A helical minibinder against CheW

The target is CheW from Thiomicrospira, a coupling protein of bacterial chemotaxis, and the sequence used may represent one domain of it. The site combines hydrophobic side chains and acidic groups, drawn from strands, loops and helices, including a helix near the N-terminus.

Target sequence: MSESQAAAAEQATQDIEREIGLKGGDQDQFLTFILGDETYGIDILRVQEIRGWESPTQLPNMPGYVKGVINMRGAVVPIIDMRERFNISKPTYDESTVVIVIHVNHRAEGSEMEVQKTIGLVVDGVSDVHDVNIDQLQHSPSFGDNKAVSEEYVRGLATLEEIMVIILNIDLLANQGIFNEVKHFKRH

The starting binder has 63 residues: QRRRSRLLIMLKIYLRKFRHFFKNFDPRGREARRAFLRAFTEAVERGDAEAAREAFDRFMRNQ

Backbone model:
Amino acid sequence: MSESQAAAAEQATQDIEREIGLKGGDQDQFLTFILGDETYGIDILRVQEIRGWESPTQLPNMPGYVKGVINMRGAVVPIIDMRERFNISKPTYDESTVVIVIHVNHRAEGSEMEVQKTIGLVVDGVSDVHDVNIDQLQHSPSFGDNKAVSEEYVRGLATLEEIMVIILNIDLLANQGIFNEVKHFKRH
Amino acid sequence: QRRRSRLLIMLKIYLRKFRHFFKNFDPRGREARRAFLRAFTEAVERGDAEAAREAFDRFMRNQ
Repeated sequence: MSESQAAAAEQATQDIEREIGLKGGDQDQFLTFILGDETYGIDILRVQEIRGWESPTQLPNMPGYVKGVINMRGAVVPIIDMRERFNISKPTYDESTVVIVIHVNHRAEGSEMEVQKTIGLVVDGVSDVHDVNIDQLQHSPSFGDNKAVSEEYVRGLATLEEIMVIILNIDLLANQGIFNEVKHFKRH
Repeated sequence: QRRRSRLLIMLKIYLRKFRHFFKNFDPRGREARRAFLRAFTEAVERGDAEAAREAFDRFMRNQ
């Protein structure tokens, strides 16, 4: 392998990163998004796609927060409204409403094997991509009202410039907060 | 405005995923890596977010 080829590829990547405003470095990067009055973060390596809201195909006999499914290149992706699941805000569906399609690791009950599943999370909007020092997250305090994602699904807090960001444990949220609450998802 | 902002965020995500998947040396991926960087750079210079997405999708299909 030529060292000049590797150096050129690295320089080109850095040049693109500067042009689009993405800071480089060794830190993990998180997509920040709005849910009610708070800002949350998810590791961007778990984010497959960000879409504007479009009504999904409804499923019978599901909790209200399971809005339905969409077809993404042959895969059936359930759409979960985070505002409804956690009683955070009135579930409006307008130009700011976003579906964040993510990959989560799912371990079926009684299995040692994890499989990757894809779900869509409906949120109030997306903000940007930020660097986060995942090794120095602050512990989450108890929030005074119930207008937030439950503390058990919070990995920790990060302070980014002038805002607090709630870093989610999306595998725990998906498995215990969604899949375990809906028997259909548990069998898959 | 919101649509443009979402597209810029997706460009950041695609570039970071690309960098993550090719942190380490892999001679089998050299040509695919070059093709992605060329196509992605050209797309960003034109402001063509759909071309950038297609460049990333093509890169992933060839893995």

At the start, the binder's first helix makes most of the contacts, lying against target I44, L45, V47 and I50 and reaching L22 and D128. Its second helix meets target A9 and I16. All structures and effects on binding described here are computed, not measured. Each step edits the best design so far, called the incumbent, and is compared with it.

Predicted affinity following K12L turns out about the same. Binder K12, in the first helix, lies against target L22 and V129 and forms a salt bridge with D128, whereas leucine only grazes target I16. The binder shifts, and its Y14 and K17 gain hydrogen bonds to the target backbone while its E50 pairs with target R73. These gains may offset the lost bridge. The starting design remains the incumbent.

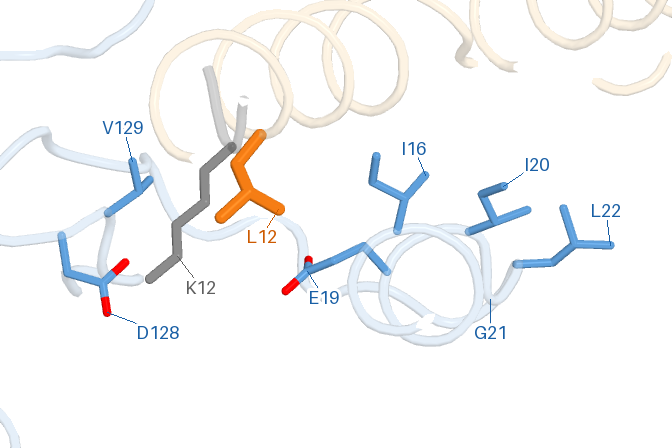
K12L, with the old side chain in gray, the new one in orange and target residues, including I16, L22, D128 and V129, in blue. The close-ups each come from a single predicted structure, whose polar contacts are dashed; the description keeps to bonds found in a majority of the models.

For A35P, the computed verdict is strongly stabilizing for binding. Neither alanine nor proline at this position in the second helix keeps a steady contact with the target, but the pose changes. Binder Y14 gains a hydrogen bond to the backbone of target Q48, binder K23 gains one to the backbone of G24, and binder R2 reaches E95. Some packing by binder I9, K12 and L15 is lost. Proline restricts the backbone and can bend a helix, so it may act by altering how the binder sits. A35P is carried forward.

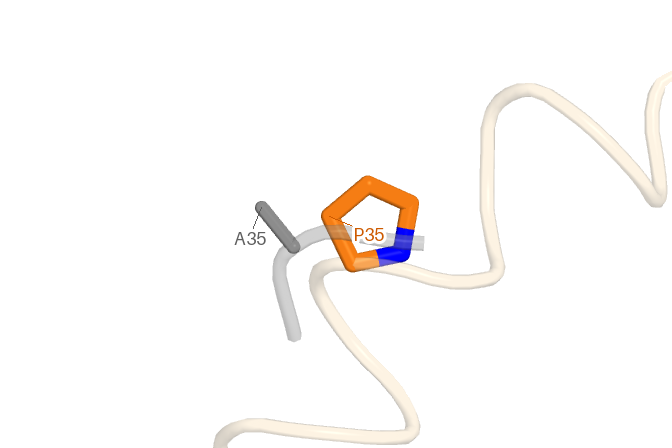
A35P, with no target residue close enough to be drawn.

When introduced into this binder, L15A is predicted to impair binding. Position 15 in the first helix has no steady target contact before or after the edit. Its neighbor R16, however, loses its packing against target V129 and its salt bridge with D131. The leucine may help support the local structure, though the contacts do not establish this. L15 is retained.

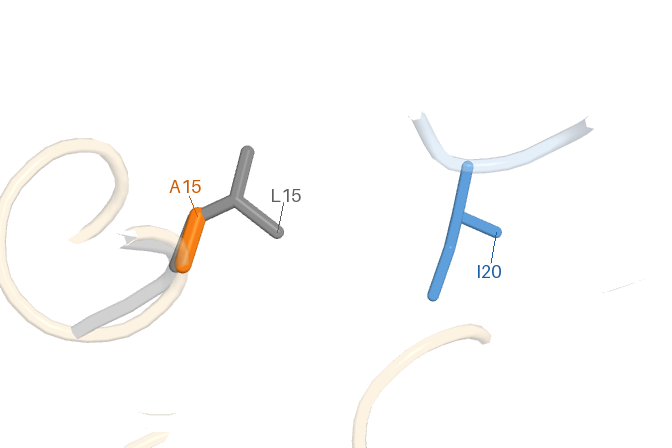
L15A beside target I20.

H20W, compared with the incumbent, is predicted to reduce affinity. Both rings rest on target L45, so the larger one finds no new partner. Elsewhere, binder K23 loses its hydrogen bond to target G24, binder R34 its salt bridge with E17, and binder T41 its contact with I16. Accommodating tryptophan in the first helix may disturb the fit farther away, and the edit is dropped.

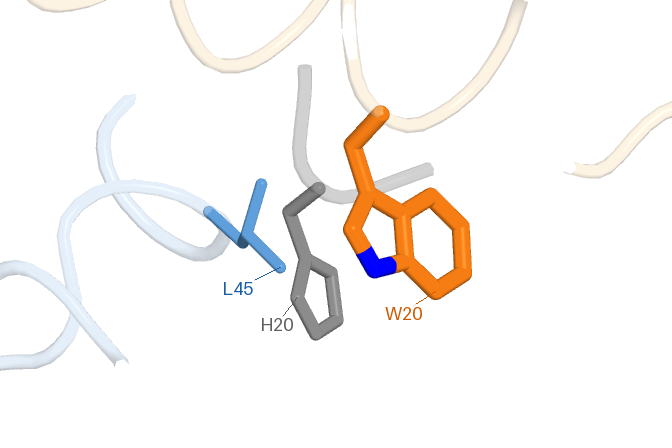
H20W beside target L45.

The call on Y14Q is much worse predicted binding. Binder Y14, in the first helix, lies against target Q48 and hydrogen-bonds to its backbone. With glutamine there is no reliable pose from which to read contacts. Glutamine can also make hydrogen bonds, so the tyrosine's reach and rigid aromatic face probably matter as well as its polarity. Y14 stays.

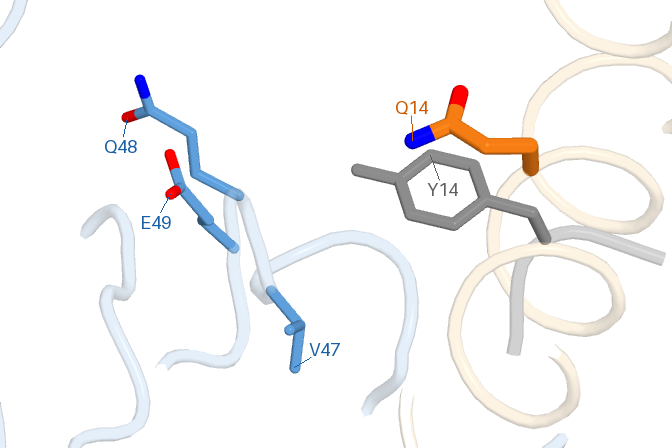
Y14Q with target V47, Q48 and E49.

Modelled binding after L37F remains comparable. Binder L37, in the second helix, touches target E17, while phenylalanine has no persistent partner. Binder I9 gains contact with target I50, and binder K23 loses its bond to G24. The leucine's contact appears dispensable in this pose, and the incumbent is unchanged.

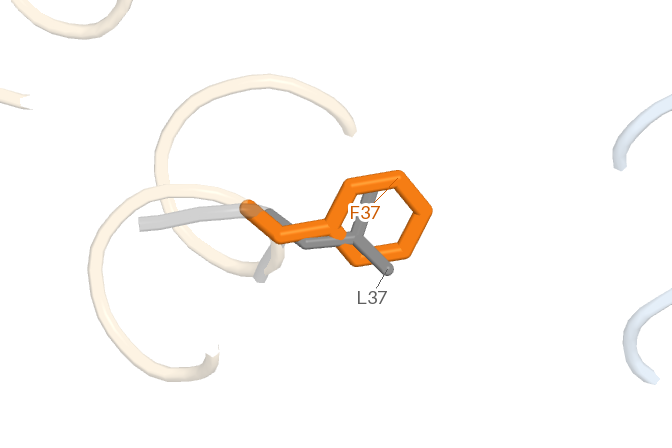
L37F, with the old binder laid onto the new pose and no target residue near enough to be drawn.

Predicted affinity following M10Q+K12R+L15R+R34K turns out far lower. In the first helix, Q10 keeps methionine's contact with target E49 but loses I50. R12 preserves the bridge to target D128 and adds packing on V129, while R15 only brushes I20. In the second helix, R34 forms salt bridges with target E10 and E17, but K34 lies against I16 instead. Binder R16 also loses its contacts with target V129 and D131. Lost hydrophobic packing and lost charge pairs are both plausible causes, but no single edit can be blamed. None is kept.

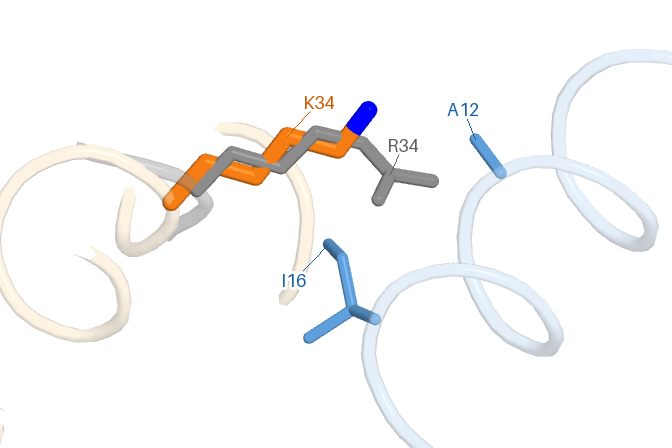
R34K near target A12 and I16, with the old binder laid onto the new pose.

For S5H, the computed verdict is stabilizing for binding. Serine, near the start of the first helix, has no lasting contact, whereas histidine hydrogen-bonds to the backbone of target S127. The longer side chain appears to span a gap to the target strand that serine cannot. Binder I9 and K12 gain packing on target I50 and V129 respectively, although binder R16 leaves V129 and binder K23 loses its bond to G24. S5H joins A35P in the incumbent.

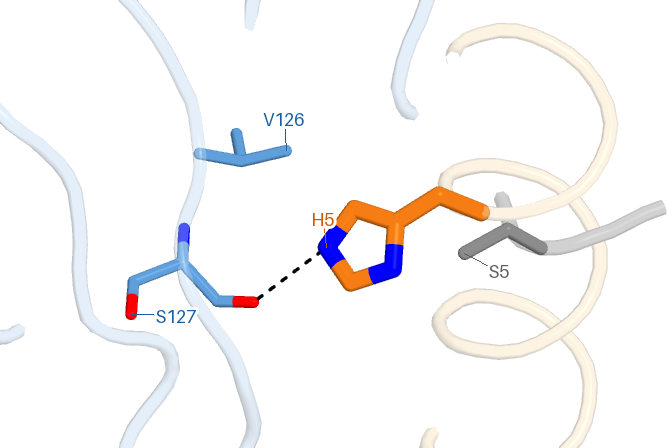
S5H with target V126 and S127.

When introduced into this binder, I13V is predicted to impair binding. Both side chains sit against target I44 and V47, in the middle of the first helix's binding face. Valine is one carbon shorter and probably fills this hydrophobic patch less completely, even with the same partners. New contacts from binder R6 to target G52 and from binder I9 to D128 do not make up the difference. I13 is retained.

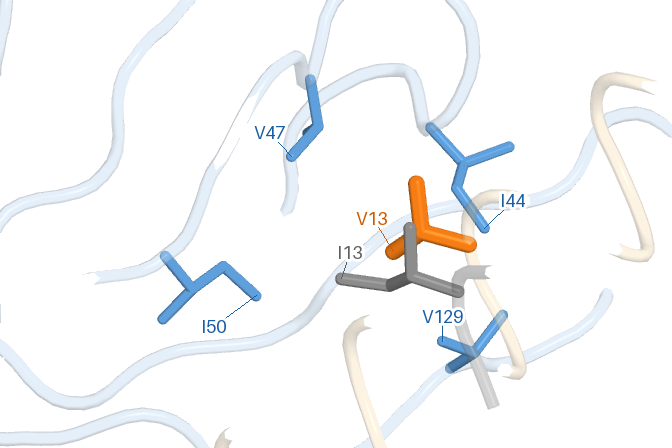
I13V among target I44, V47, I50 and V129.

F22Y, compared with the incumbent, is predicted to reduce affinity. Binder F22, late in the first helix, rests on target I16, while tyrosine rests on I20 instead. The added hydroxyl may be awkward to bury against this hydrophobic face of the target helix, displacing the ring. The edit is dropped.

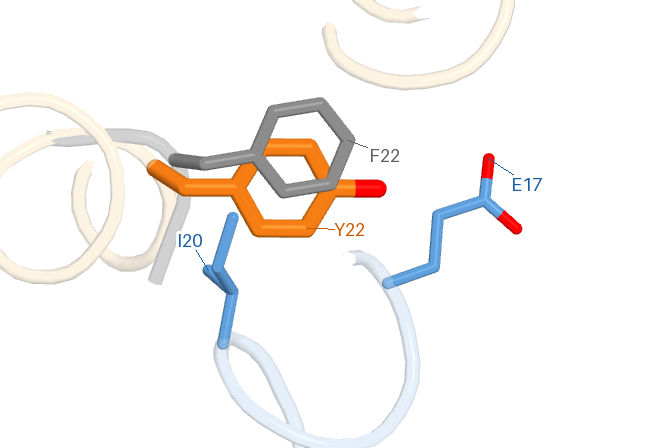
F22Y near target E17 and I20, with the old binder laid onto the new pose.

The call on I9V+F21Y+G29E+T41N is better predicted binding. In the first helix, V9 keeps isoleucine's contact with target I50 but gives up V126, and Y21 settles against target L45, where phenylalanine has no steady contact. In the second helix, position 29 stays clear of the target, and N41 lightly touches target A9, A12, T13 and I16 in place of threonine's glancing contact with I20. Binder I13 gains target L31, while binder K12 leaves V129. Fuller coverage of L45 and L31 could explain the gain, but the edits are not tested separately. All four enter the incumbent.

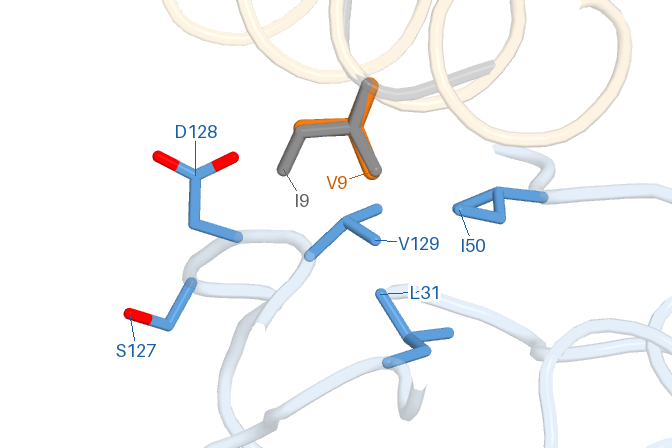
I9V with target L31, I50, S127, D128 and V129, the old binder laid onto the new pose.

Modelled binding after R16Q remains comparable. Binder R16 packs against target L22, Q29 and I44, hydrogen-bonds to Q29 and the backbone of K23, and forms a salt bridge with D131. Glutamine keeps only the packing against Q29 and I44. The arginine's polar bonds may do little more than repay the cost of removing water from the groups involved. With no clear gain, the incumbent keeps R16.

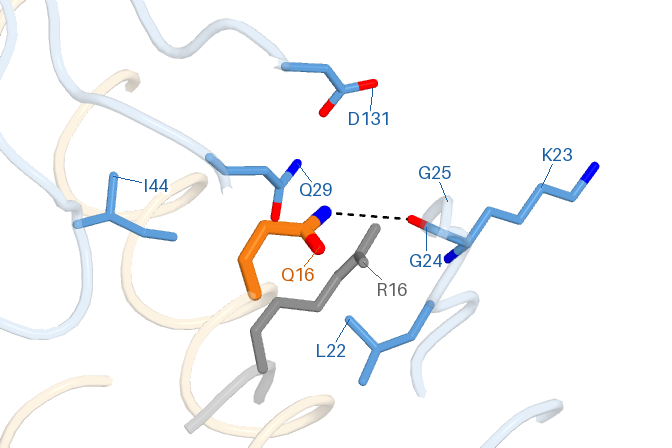
R16Q with target L22, K23, Q29, I44 and D131.

Predicted affinity following K12L+R19L+H20Y+R34A turns out far lower. Binder L12 lies on target V129, giving up lysine's contact with L22 and its bridge to D128. Binder L19 still touches target E17 but cannot pair with its charge as arginine does. Y20 keeps histidine's contact with target L45, and position 34 only skims target Q5 with either residue. Binder R2 and L15 also lose contact with target E95 and L22 respectively. Leaving these carboxylates without their positive partners is a likely cost, though the combination hides each edit's share. The set is discarded.

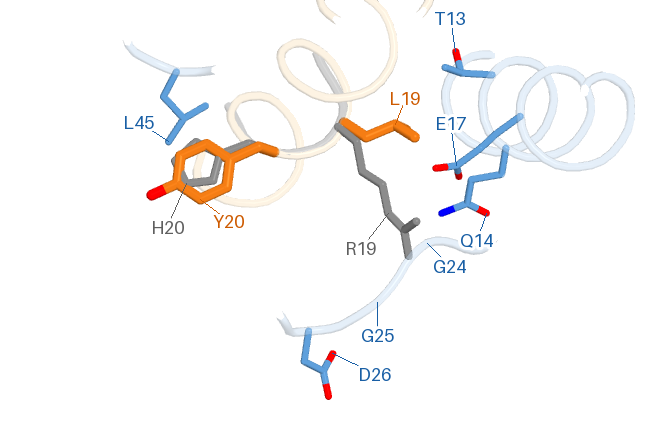
R19L and H20Y, with target residues including T13, E17 and L45.

For K12M, the computed verdict is strongly destabilizing for binding. Methionine resembles lysine's flexible stem but has no charge. It moves onto target V129, losing L22 and the D128 bridge. Binder L15 also leaves target L22, while binder F22 gains contact with E17. This single edit suggests that lysine's charge and packing matter in the present pose. K12L is tolerated in the starting design, but there the binder shifts and finds other polar contacts. K12 stays.

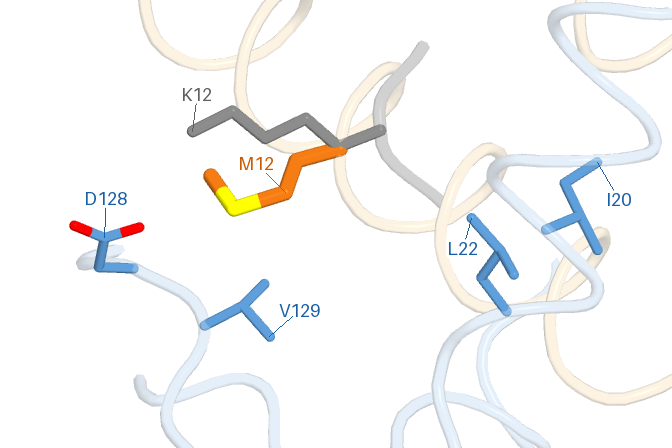
K12M with target I20, L22, D128 and V129.

When introduced into this binder, F18R is predicted to impair binding severely. Binder F18, in the first helix, makes only slight contact with target T13, whereas arginine forms a salt bridge with E17. The contacts alone do not explain the loss. Phenylalanine may support the binder's own hydrophobic packing, and target E17 already has a partner in binder R19. The edit is not kept.

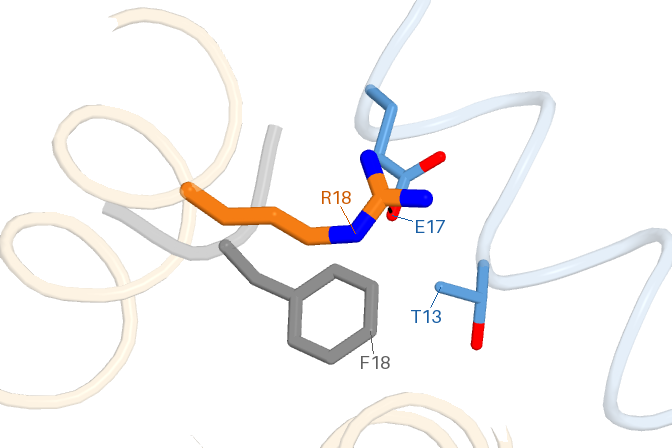
F18R with target T13 and E17.

L15F+R16V+K17V+Y21L, compared with the incumbent, is predicted to reduce affinity sharply, and no dependable pose emerges. In the incumbent, binder L15 now lies against target E17, I20 and L22, and R16 makes its network around Q29 and D131. Binder K17 and Y21 both cover target L45, with K17 also bonding to the backbone of V47. The valines cannot make side-chain hydrogen bonds and favor a helix less than the residues they replace, but the cause cannot be assigned to any one edit. The incumbent stands.

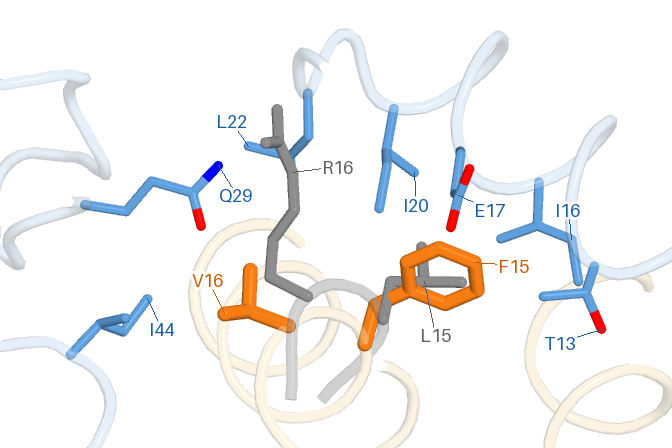
R16V and L15F, with target residues including E17, I20, L22, Q29 and I44.

The best design overall is S5H+I9V+F21Y+G29E+A35P+T41N. It is predicted to bind far better than the start, with a confidently modelled interface.

Final sequence: QRRRHRLLVMLKIYLRKFRHYFKNFDPREREARRPFLRAFNEAVERGDAEAAREAFDRFMRNQ

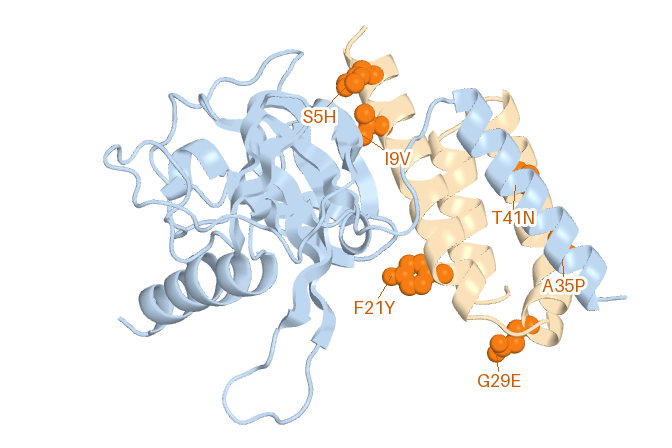
The final complex, with the target in pale blue, the binder in pale orange and side chains that differ from the start as orange spheres.

Against this target, the predictions favor a helix that covers the hydrophobic patch and secures its borders with polar contacts. At the center, binder position 13 is better served by isoleucine than valine against target L31, I44 and V47. Tyrosine at 14 and histidine at 5 reach the backbone of target Q48 and S127, and lysine at 12 pairs with D128. Binder V9 on target I50, K17, H20 and Y21 around L45, and R19 opposite E17 complete the face, although their separate contributions are untested. Position 16 accepts glutamine as well as arginine. The predictions also favor leucine at 15, phenylalanine at 18 and 22, and proline at 35, whose benefit appears indirect.

They disfavor shrinking positions 13 or 15, replacing the ring at 14 with glutamine, enlarging 20 to tryptophan, adding a hydroxyl at 22, placing arginine at 18, and removing the charge at 12 in this pose. Binder E50 and R53 remain close to like charges on target E49 and R73, and whether relieving these would help is untested.